Designing a minibinder against Tigger transposable element-derived protein 2

The target is the HTH CENPB-type domain of human Tigger transposable element-derived protein 2: KRKSMKSSTYEELDRVMIEWFNQQKTDGIPVSGTICAKQAKFFFDALGMEGDFNASSGWLTRFKQRHGIPKAA

The starting binder has 89 residues: MKRIFRFSLKDTEELIELGKKLIGEDVEKVQVFEVEKRYLIEFTTKDVIVILLSDGNVRVFDKNRRLIKKMKFRARRESDGTIVLEELD

The predicted pose of the binder on its target:
Amino acid sequence: KRKSMKSSTYEELDRVMIEWFNQQKTDGIPVSGTICAKQAKFFFDALGMEGDFNASSGWLTRFKQRHGIPKAA
Amino acid sequence: MKRIFRFSLKDTEELIELGKKLIGEDVEKVQVFEVEKRYLIEFTTKDVIVILLSDGNVRVFDKNRRLIKKMKFRARRESDGTIVLEELD
């Protein structure tokens, strides 16, 4: 059964990424899928999250989809 | 001598001063992210990006986002919301 602890960890990353994304929009800075992936990895590391971050992860894919971020061709 | 810093997440001027004292350079940008009961403060200077976490961990990254230094402080939040960071021995 899924544990809330695992969900909470990506919840923190999700919240930070949303705040970052909104700032980029406010500043008129376009966000590509590559930029999004790099930023997510950065915040993953900055938050001290355990495990491997993968740019093709389901979470990252869903994040890009939720915010209309273009997928790499 | 141990350094002690006091600041509020809501006071941008205090955050800029904290970053300057912590990093030793002028802070060009500060951004606060609050997630549940935790926070992340990002300081950007001309040379580095510094991340301060609510648990007192500080991570310094270069402009290519490569981790170059880690520091740890003891962090607590007082009842009025003031955050206190203390250098460890």

The site is mostly helical, and the binder meets it with strands and loops. Binder Phe33 rests against target Glu19, Trp20 and Phe43, while binder Ile49, Ile51, Phe61 and Arg65 gather around target Phe42. Binder Val35 touches target Arg15, and binder Arg38 forms a salt bridge with target Glu12.

All structures and outcomes here are computed, and none has been confirmed by experiment. Each candidate makes replacements in the parent sequence, meaning the best binder so far.

Can you tell whether Phe33Arg + Glu42Asp + Ile51Leu + Arg65Tyr improves or worsens binding?

Prediction: It worsens it, and the candidate cannot be placed reliably on the target. Binder position 33 trades a ring that lies against target Trp20 and Phe43 for a charged group. That plausibly suits an aromatic patch poorly, though the other replacements may share the blame.

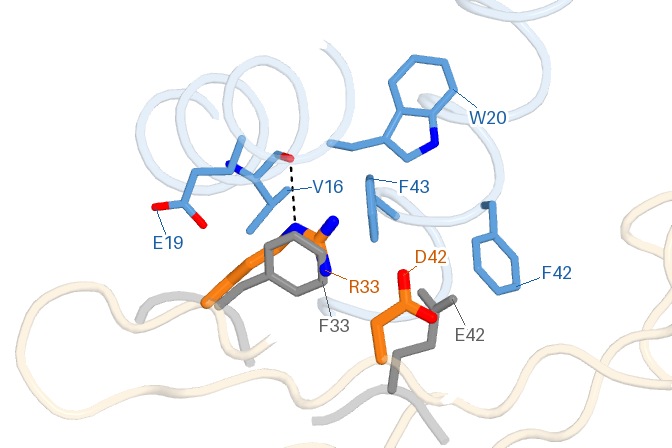
Phe33Arg and Glu42Asp near target Trp20, Phe42 and Phe43, with old side chains gray, new ones orange and target residues blue. Each close-up shows one of several predicted models, with close polar atoms joined by dashes; the discussion ignores those that don't recur across predictions.

Is binding better after Gln31Phe + Val35Phe + Arg59Tyr + Phe61Trp, or not?

Prediction: Not better; about the same, so the parent sequence stays. The binder shifts, and its new Phe31 reaches target Trp20 and Phe43 while its Phe33 leaves them. Binder position 59 also loses a hydrogen bond to the backbone of target Ala46. The added rings seem to trade one set of contacts for another.

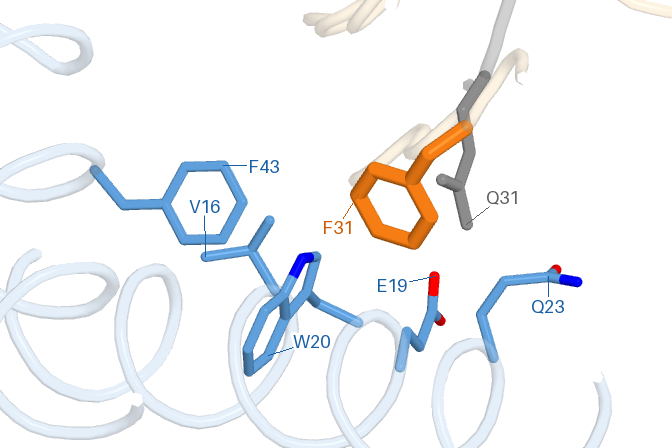
Gln31Phe with target Val16, Glu19, Trp20, Gln23 and Phe43.

Would you expect Glu36His + Ile51Val + Arg59His to loosen the binder's hold?

Prediction: No, the hold is roughly unchanged. The binder's smaller Val51 keeps target Phe42 but loses target Ala46, and its His59 lacks the arginine's hydrogen bond. A new salt bridge between binder Lys29 and target Asp27 may compensate. Nothing is carried forward.

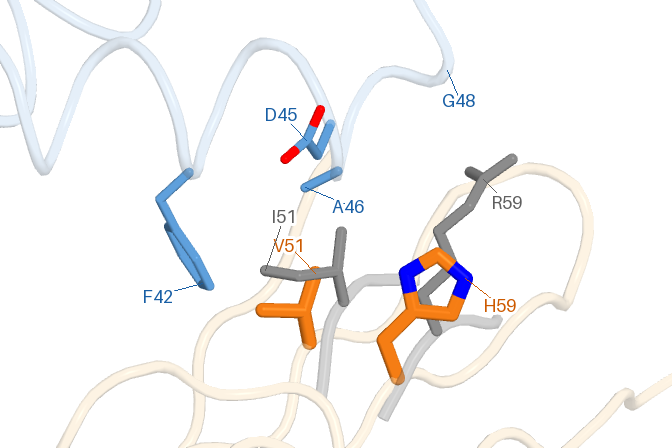
Ile51Val and Arg59His with target Phe42, Asp45 and Ala46.

Does Glu42Lys undermine what the parent sequence already does well?

Prediction: Yes, it undermines it, leaving no dependable bound arrangement. Binder Glu42 only grazes target Phe42 and Phe43, so its contacts do not explain why reversing the charge hurts in this sequence.

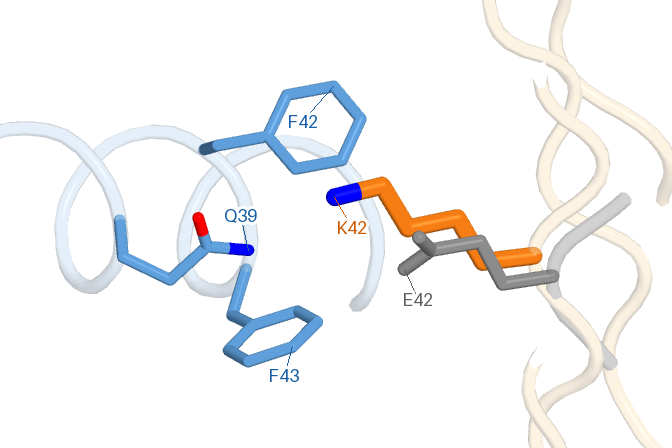
Glu42Lys with target Gln39, Phe42 and Phe43.

Does Gln31Glu + Ile51Val + Arg65Gln improve or worsen binding?

Prediction: It worsens it. Binder positions 51 and 65 both touch target Phe42, and shortening them together may leave that ring less covered. The candidate's placement is too uncertain to confirm this.

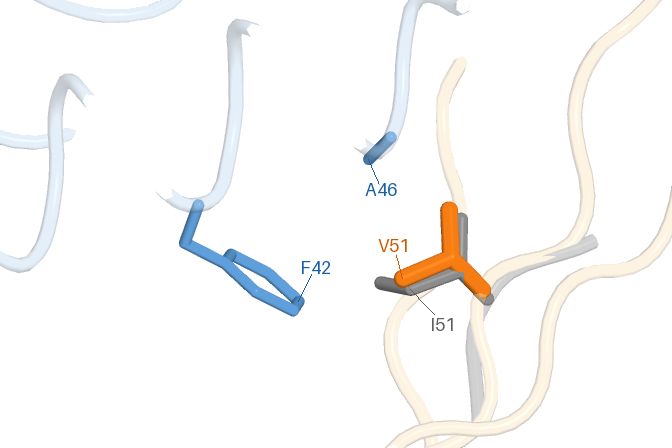
Ile51Val with target Phe42 and Ala46.

Is binding better after Gln31Glu + Glu34Lys + Val35Leu, or not?

Prediction: Yes, far better, and this becomes the parent sequence. Binder Leu35 keeps the valine's contact with target Arg15 and extends to target Val16, a natural partner for a nonpolar side chain. Binder Lys34 now skims target Arg15 and Glu19, perhaps suiting the latter's negative charge, while binder Glu31, like the glutamine before it, just brushes target Gln23. No one replacement can claim the gain.

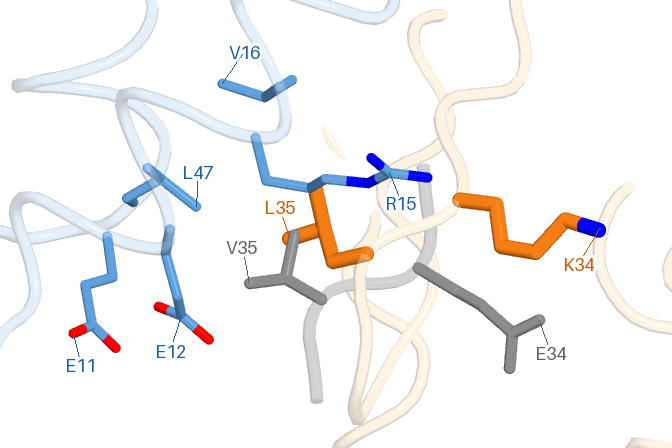
Val35Leu and Glu34Lys with target Glu12, Arg15 and Val16.

Would you expect Arg38Asp + Glu42Arg to loosen the binder's hold?

Prediction: Yes, it loosens greatly, and no trustworthy placement emerges. Binder Arg38 gives up its salt bridge with target Glu12 and becomes an acid that could repel it. That is a likely cause, although the change at binder position 42 is not tested separately.

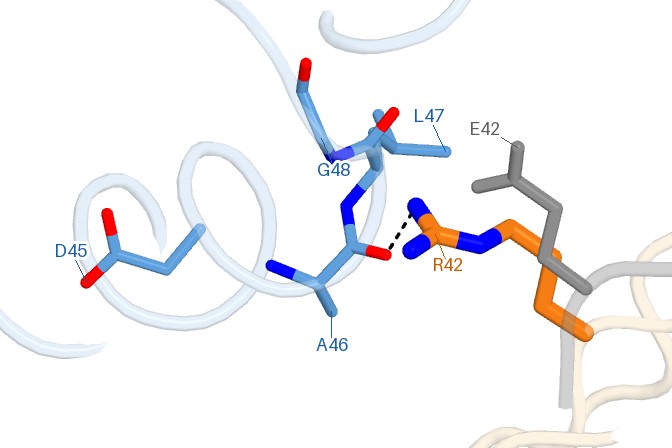
Glu42Arg with target Asp45, Ala46 and Leu47, the old binder overlaid on the new pose.

Does Phe61Trp undermine the parent sequence's fit to the target?

Prediction: No, it builds on it slightly and is kept. The larger ring still lies against target Phe42 and Ala46, though no longer target Asp45. Binder Arg59 and Arg65 gain hydrogen bonds to the target backbone at Ala46 and Lys38, respectively, so the benefit may be indirect.

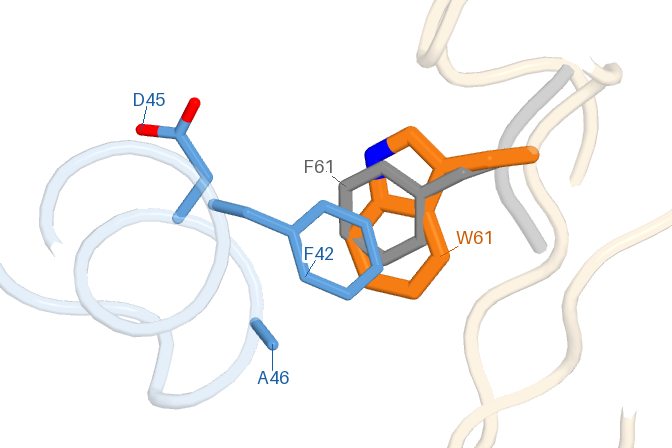
Phe61Trp with target Phe42, Asp45 and Ala46.

Can you tell whether Ile23Val + Glu42Arg + Trp61Phe + Asp89Asn improves or worsens binding?

Prediction: It improves it slightly, and all four are carried forward. Where the glutamate hardly reaches the target, binder Arg42 lies along target Phe42 and Phe43 and hydrogen bonds to target Gln39. A long chain with a polar tip plausibly suits this mixed surface, though its effect is not isolated. The restored binder Phe61 regains target Asp45, and binder positions 23 and 89 make no lasting contact.

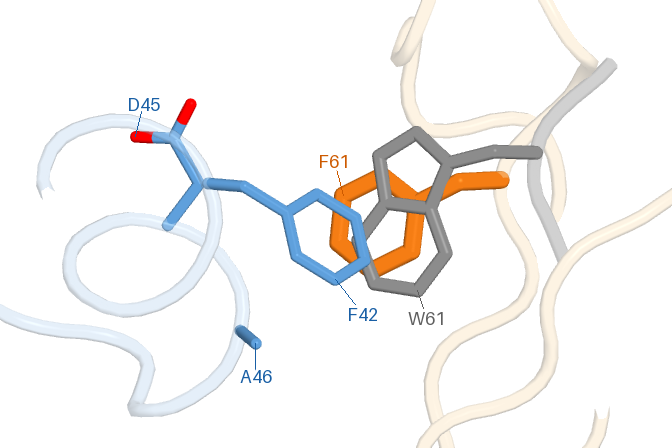
Trp61Phe with target Phe42, Asp45 and Ala46.

Is binding better after Lys34His + Ile51Trp + Arg59Ile + Arg65Asn, or not?

Prediction: It is far worse, with no convincing bound structure. Binder Ile51 already fits against target Phe42 and Ala46, so tryptophan may crowd that space. Shortening the binder's two arginines, which touch the same patch, could add to the loss.

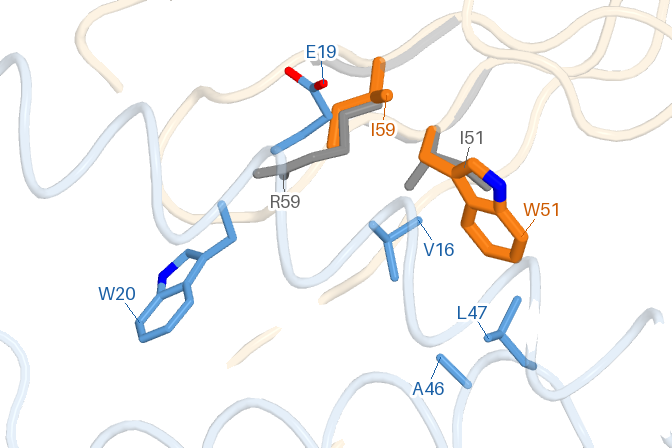
Arg59Ile and Ile51Trp with target Trp20, Ala46 and Leu47, the old binder overlaid on the new pose.

Would you expect Glu31Gln + Lys34Gln + Leu35Val + Arg42Met to loosen the binder's hold?

Prediction: Yes, it loosens sharply. Binder Val35 keeps target Arg15 but falls short of target Glu12 and Val16. Binder Met42 keeps target Phe42 but loses target Phe43 and the hydrogen bond to target Gln39. A new salt bridge from binder Glu36 to target Arg15 apparently cannot make up the difference.

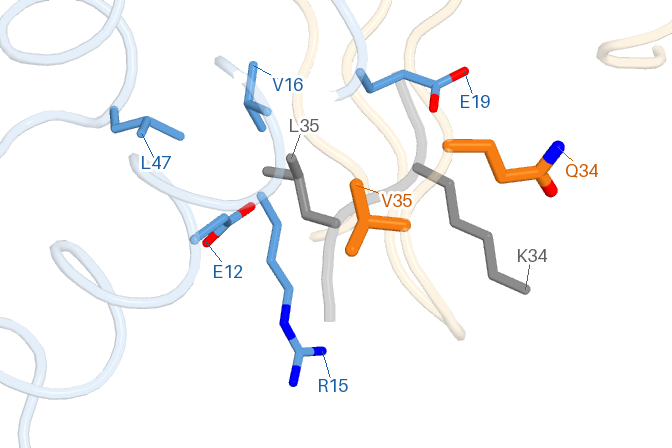
Leu35Val and Lys34Gln with target Glu12, Arg15, Val16 and Glu19.

Does Arg42Lys + Ile51Val + Arg65His + Thr82Ile undermine what the parent sequence does well?

Prediction: No, it keeps pace, but is not adopted. Of the arginine's partners, binder Lys42 retains only target Phe42. Possibly offsetting this, binder His65 adds contact with target Lys38, and binder Glu36 pairs with target Arg15. Binder Val51 preserves the isoleucine's contacts, and binder position 82 stays off the interface.

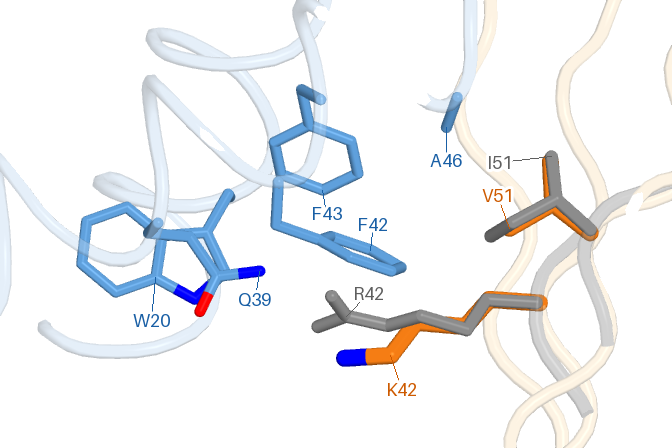
Arg42Lys and Ile51Val with target Gln39, Phe42, Phe43 and Ala46.

Does Leu35Gln + Ile51Tyr improve or worsen binding?

Prediction: It worsens it greatly, and the binder's position becomes uncertain. Glutamine puts a polar amide where leucine meets target Val16, and tyrosine brings a bulky ring to the space beside target Phe42 and Ala46. Either could be responsible.

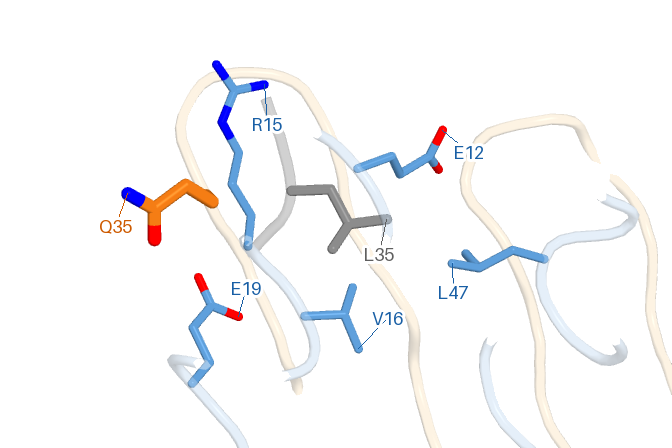
Leu35Gln with target Glu12, Arg15 and Val16.

Is binding better after Glu31Gln + Val32Leu + Lys34Trp, or not?

Prediction: No, it is much worse and lacks a reliable placement. In the parent sequence these residues only skim target Arg15, Glu19 and Gln23, so contacts explain little. Both candidates that remove binder Glu31 and Lys34 fare badly, hinting that these charges matter.

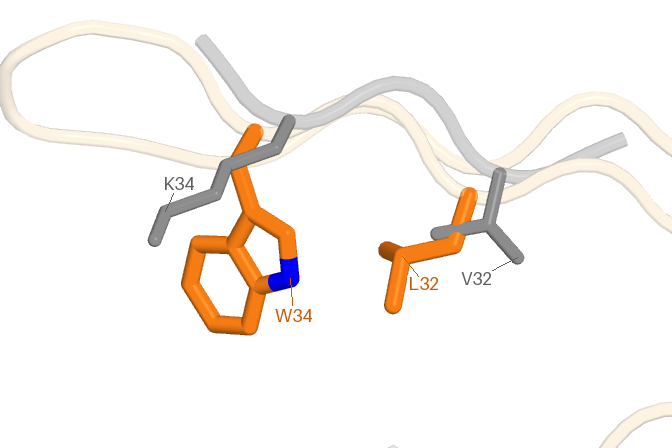
Lys34Trp and Val32Leu, with no target residue near enough to be drawn.

Would you expect Ile16Lys + Arg42Lys + Ile51Val to loosen the binder's hold?

Prediction: No, the hold is about the same, and the parent sequence stays. Binder Lys42 again loses target Gln39 and Phe43, binder Val51 keeps target Phe42 and Ala46, and binder position 16 makes no steady contact. The arginine's hydrogen bond thus seems dispensable in this combination.

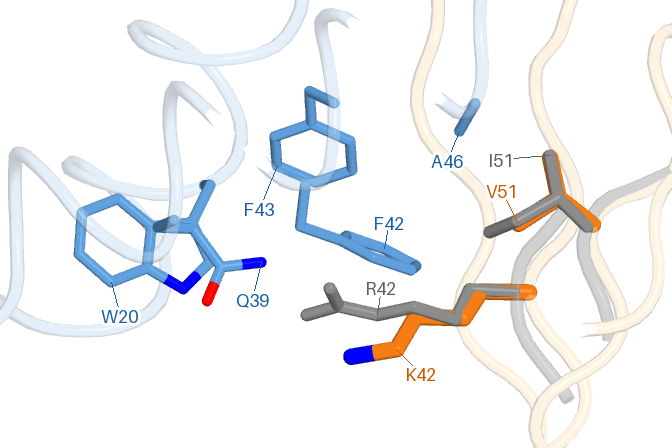
Arg42Lys and Ile51Val beside target Gln39, Phe42, Phe43 and Ala46.

Does Leu40Phe + Arg59Trp + Phe61Tyr undermine the parent sequence's fit?

Prediction: Yes, severely, and no credible complex results. In the parent sequence, binder Leu40 meets target Phe43 and Leu47, while binder Arg59 and Phe61 both meet target Ala46. Adding bulk at all three may overfill surfaces that already touch.

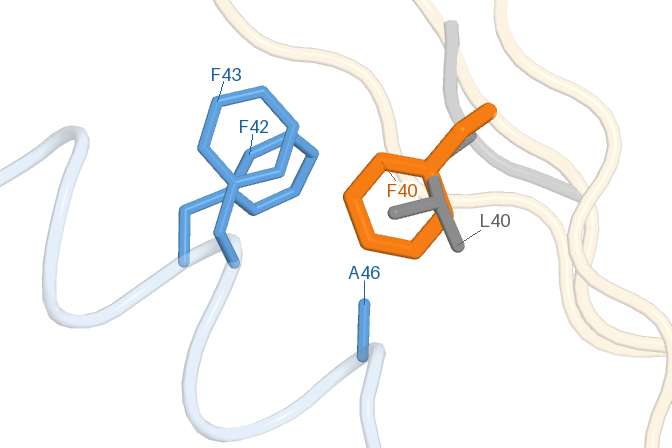
Leu40Phe with target Phe42, Phe43 and Ala46, the old binder overlaid on the new pose.

Can you tell whether Ile51Val + Arg65His improves or worsens binding?

Prediction: It improves it, and this becomes the parent sequence. Binder Val51 still touches target Phe42 and Ala46, and binder His65 still touches target Phe42, so no new contact explains the gain. Compact side chains may simply fit that ring better. The same pair is neutral alongside Arg42Lys + Thr82Ile, which suggests that keeping binder Arg42 helps.

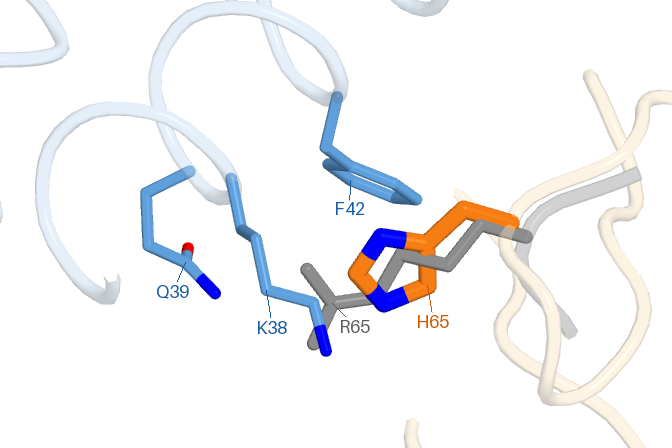
Arg65His with target Lys38, Gln39 and Phe42.

Is binding better after Leu40Lys + Arg42Asp + Phe61Asn, or not?

Prediction: It is far worse, and the candidate finds no well-defined seat. The three original binder residues together cover target Phe42 and Phe43. A charge in place of leucine and short polar groups at the other two positions probably strip away much of that packing.

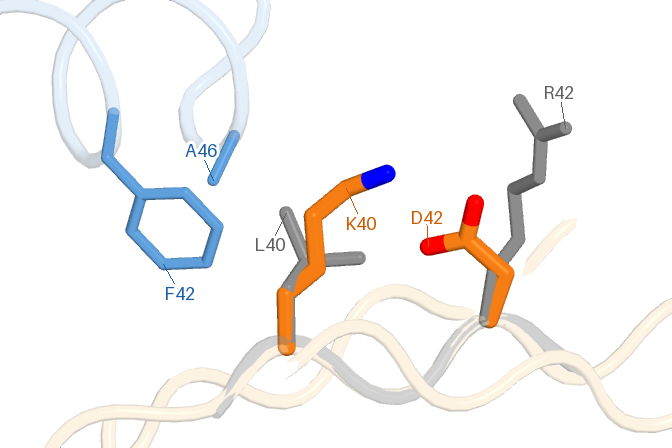
Leu40Lys and Arg42Asp with target Phe42 and Ala46, the old binder overlaid on the new pose.

The best design overall differs from the start by Ile23Val + Gln31Glu + Glu34Lys + Val35Leu + Glu42Arg + Ile51Val + Arg65His + Asp89Asn. It is predicted to bind far better than the starting binder, with moderate confidence in the modelled interface.

Its sequence is: MKRIFRFSLKDTEELIELGKKLVGEDVEKVEVFKLEKRYLIRFTTKDVIVVLLSDGNVRVFDKNHRLIKKMKFRARRESDGTIVLEELN

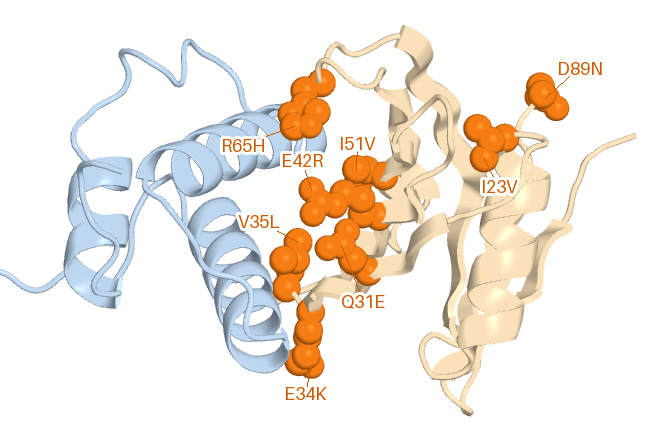
The final complex, with the target pale blue, the binder pale orange and side chains that differ from the start as orange spheres.

The predictions favor a binder that covers target Phe42, Phe43 and Ala46 without crowding them. On the binder, that means aliphatic Leu40, Ile49 and Val51, an aromatic ring at 61, and His65 in combination with Val51. Binder Phe33 supplies another ring against target Trp20 and Phe43. The largest gain comes from nonpolar binder Leu35, which reaches target Val16, together with charged binder Glu31 and Lys34.

Around this packing, the favored design uses arginines for polar links: binder Arg38 to target Glu12, binder Arg42 to target Gln39, and binder Arg59 to the backbone of target Ala46. The backbone of binder Val32 adds a hydrogen bond to target Gln23.

The predictions disfavor binders with large rings at 51, acids at 38, aspartate at 42, or charged or polar groups replacing the nonpolar side chains at 33, 35, 40 and 61. They also disfavor added bulk at 40, 59 and 61 together. These warnings come from grouped replacements, so they apply most firmly to the combinations tried.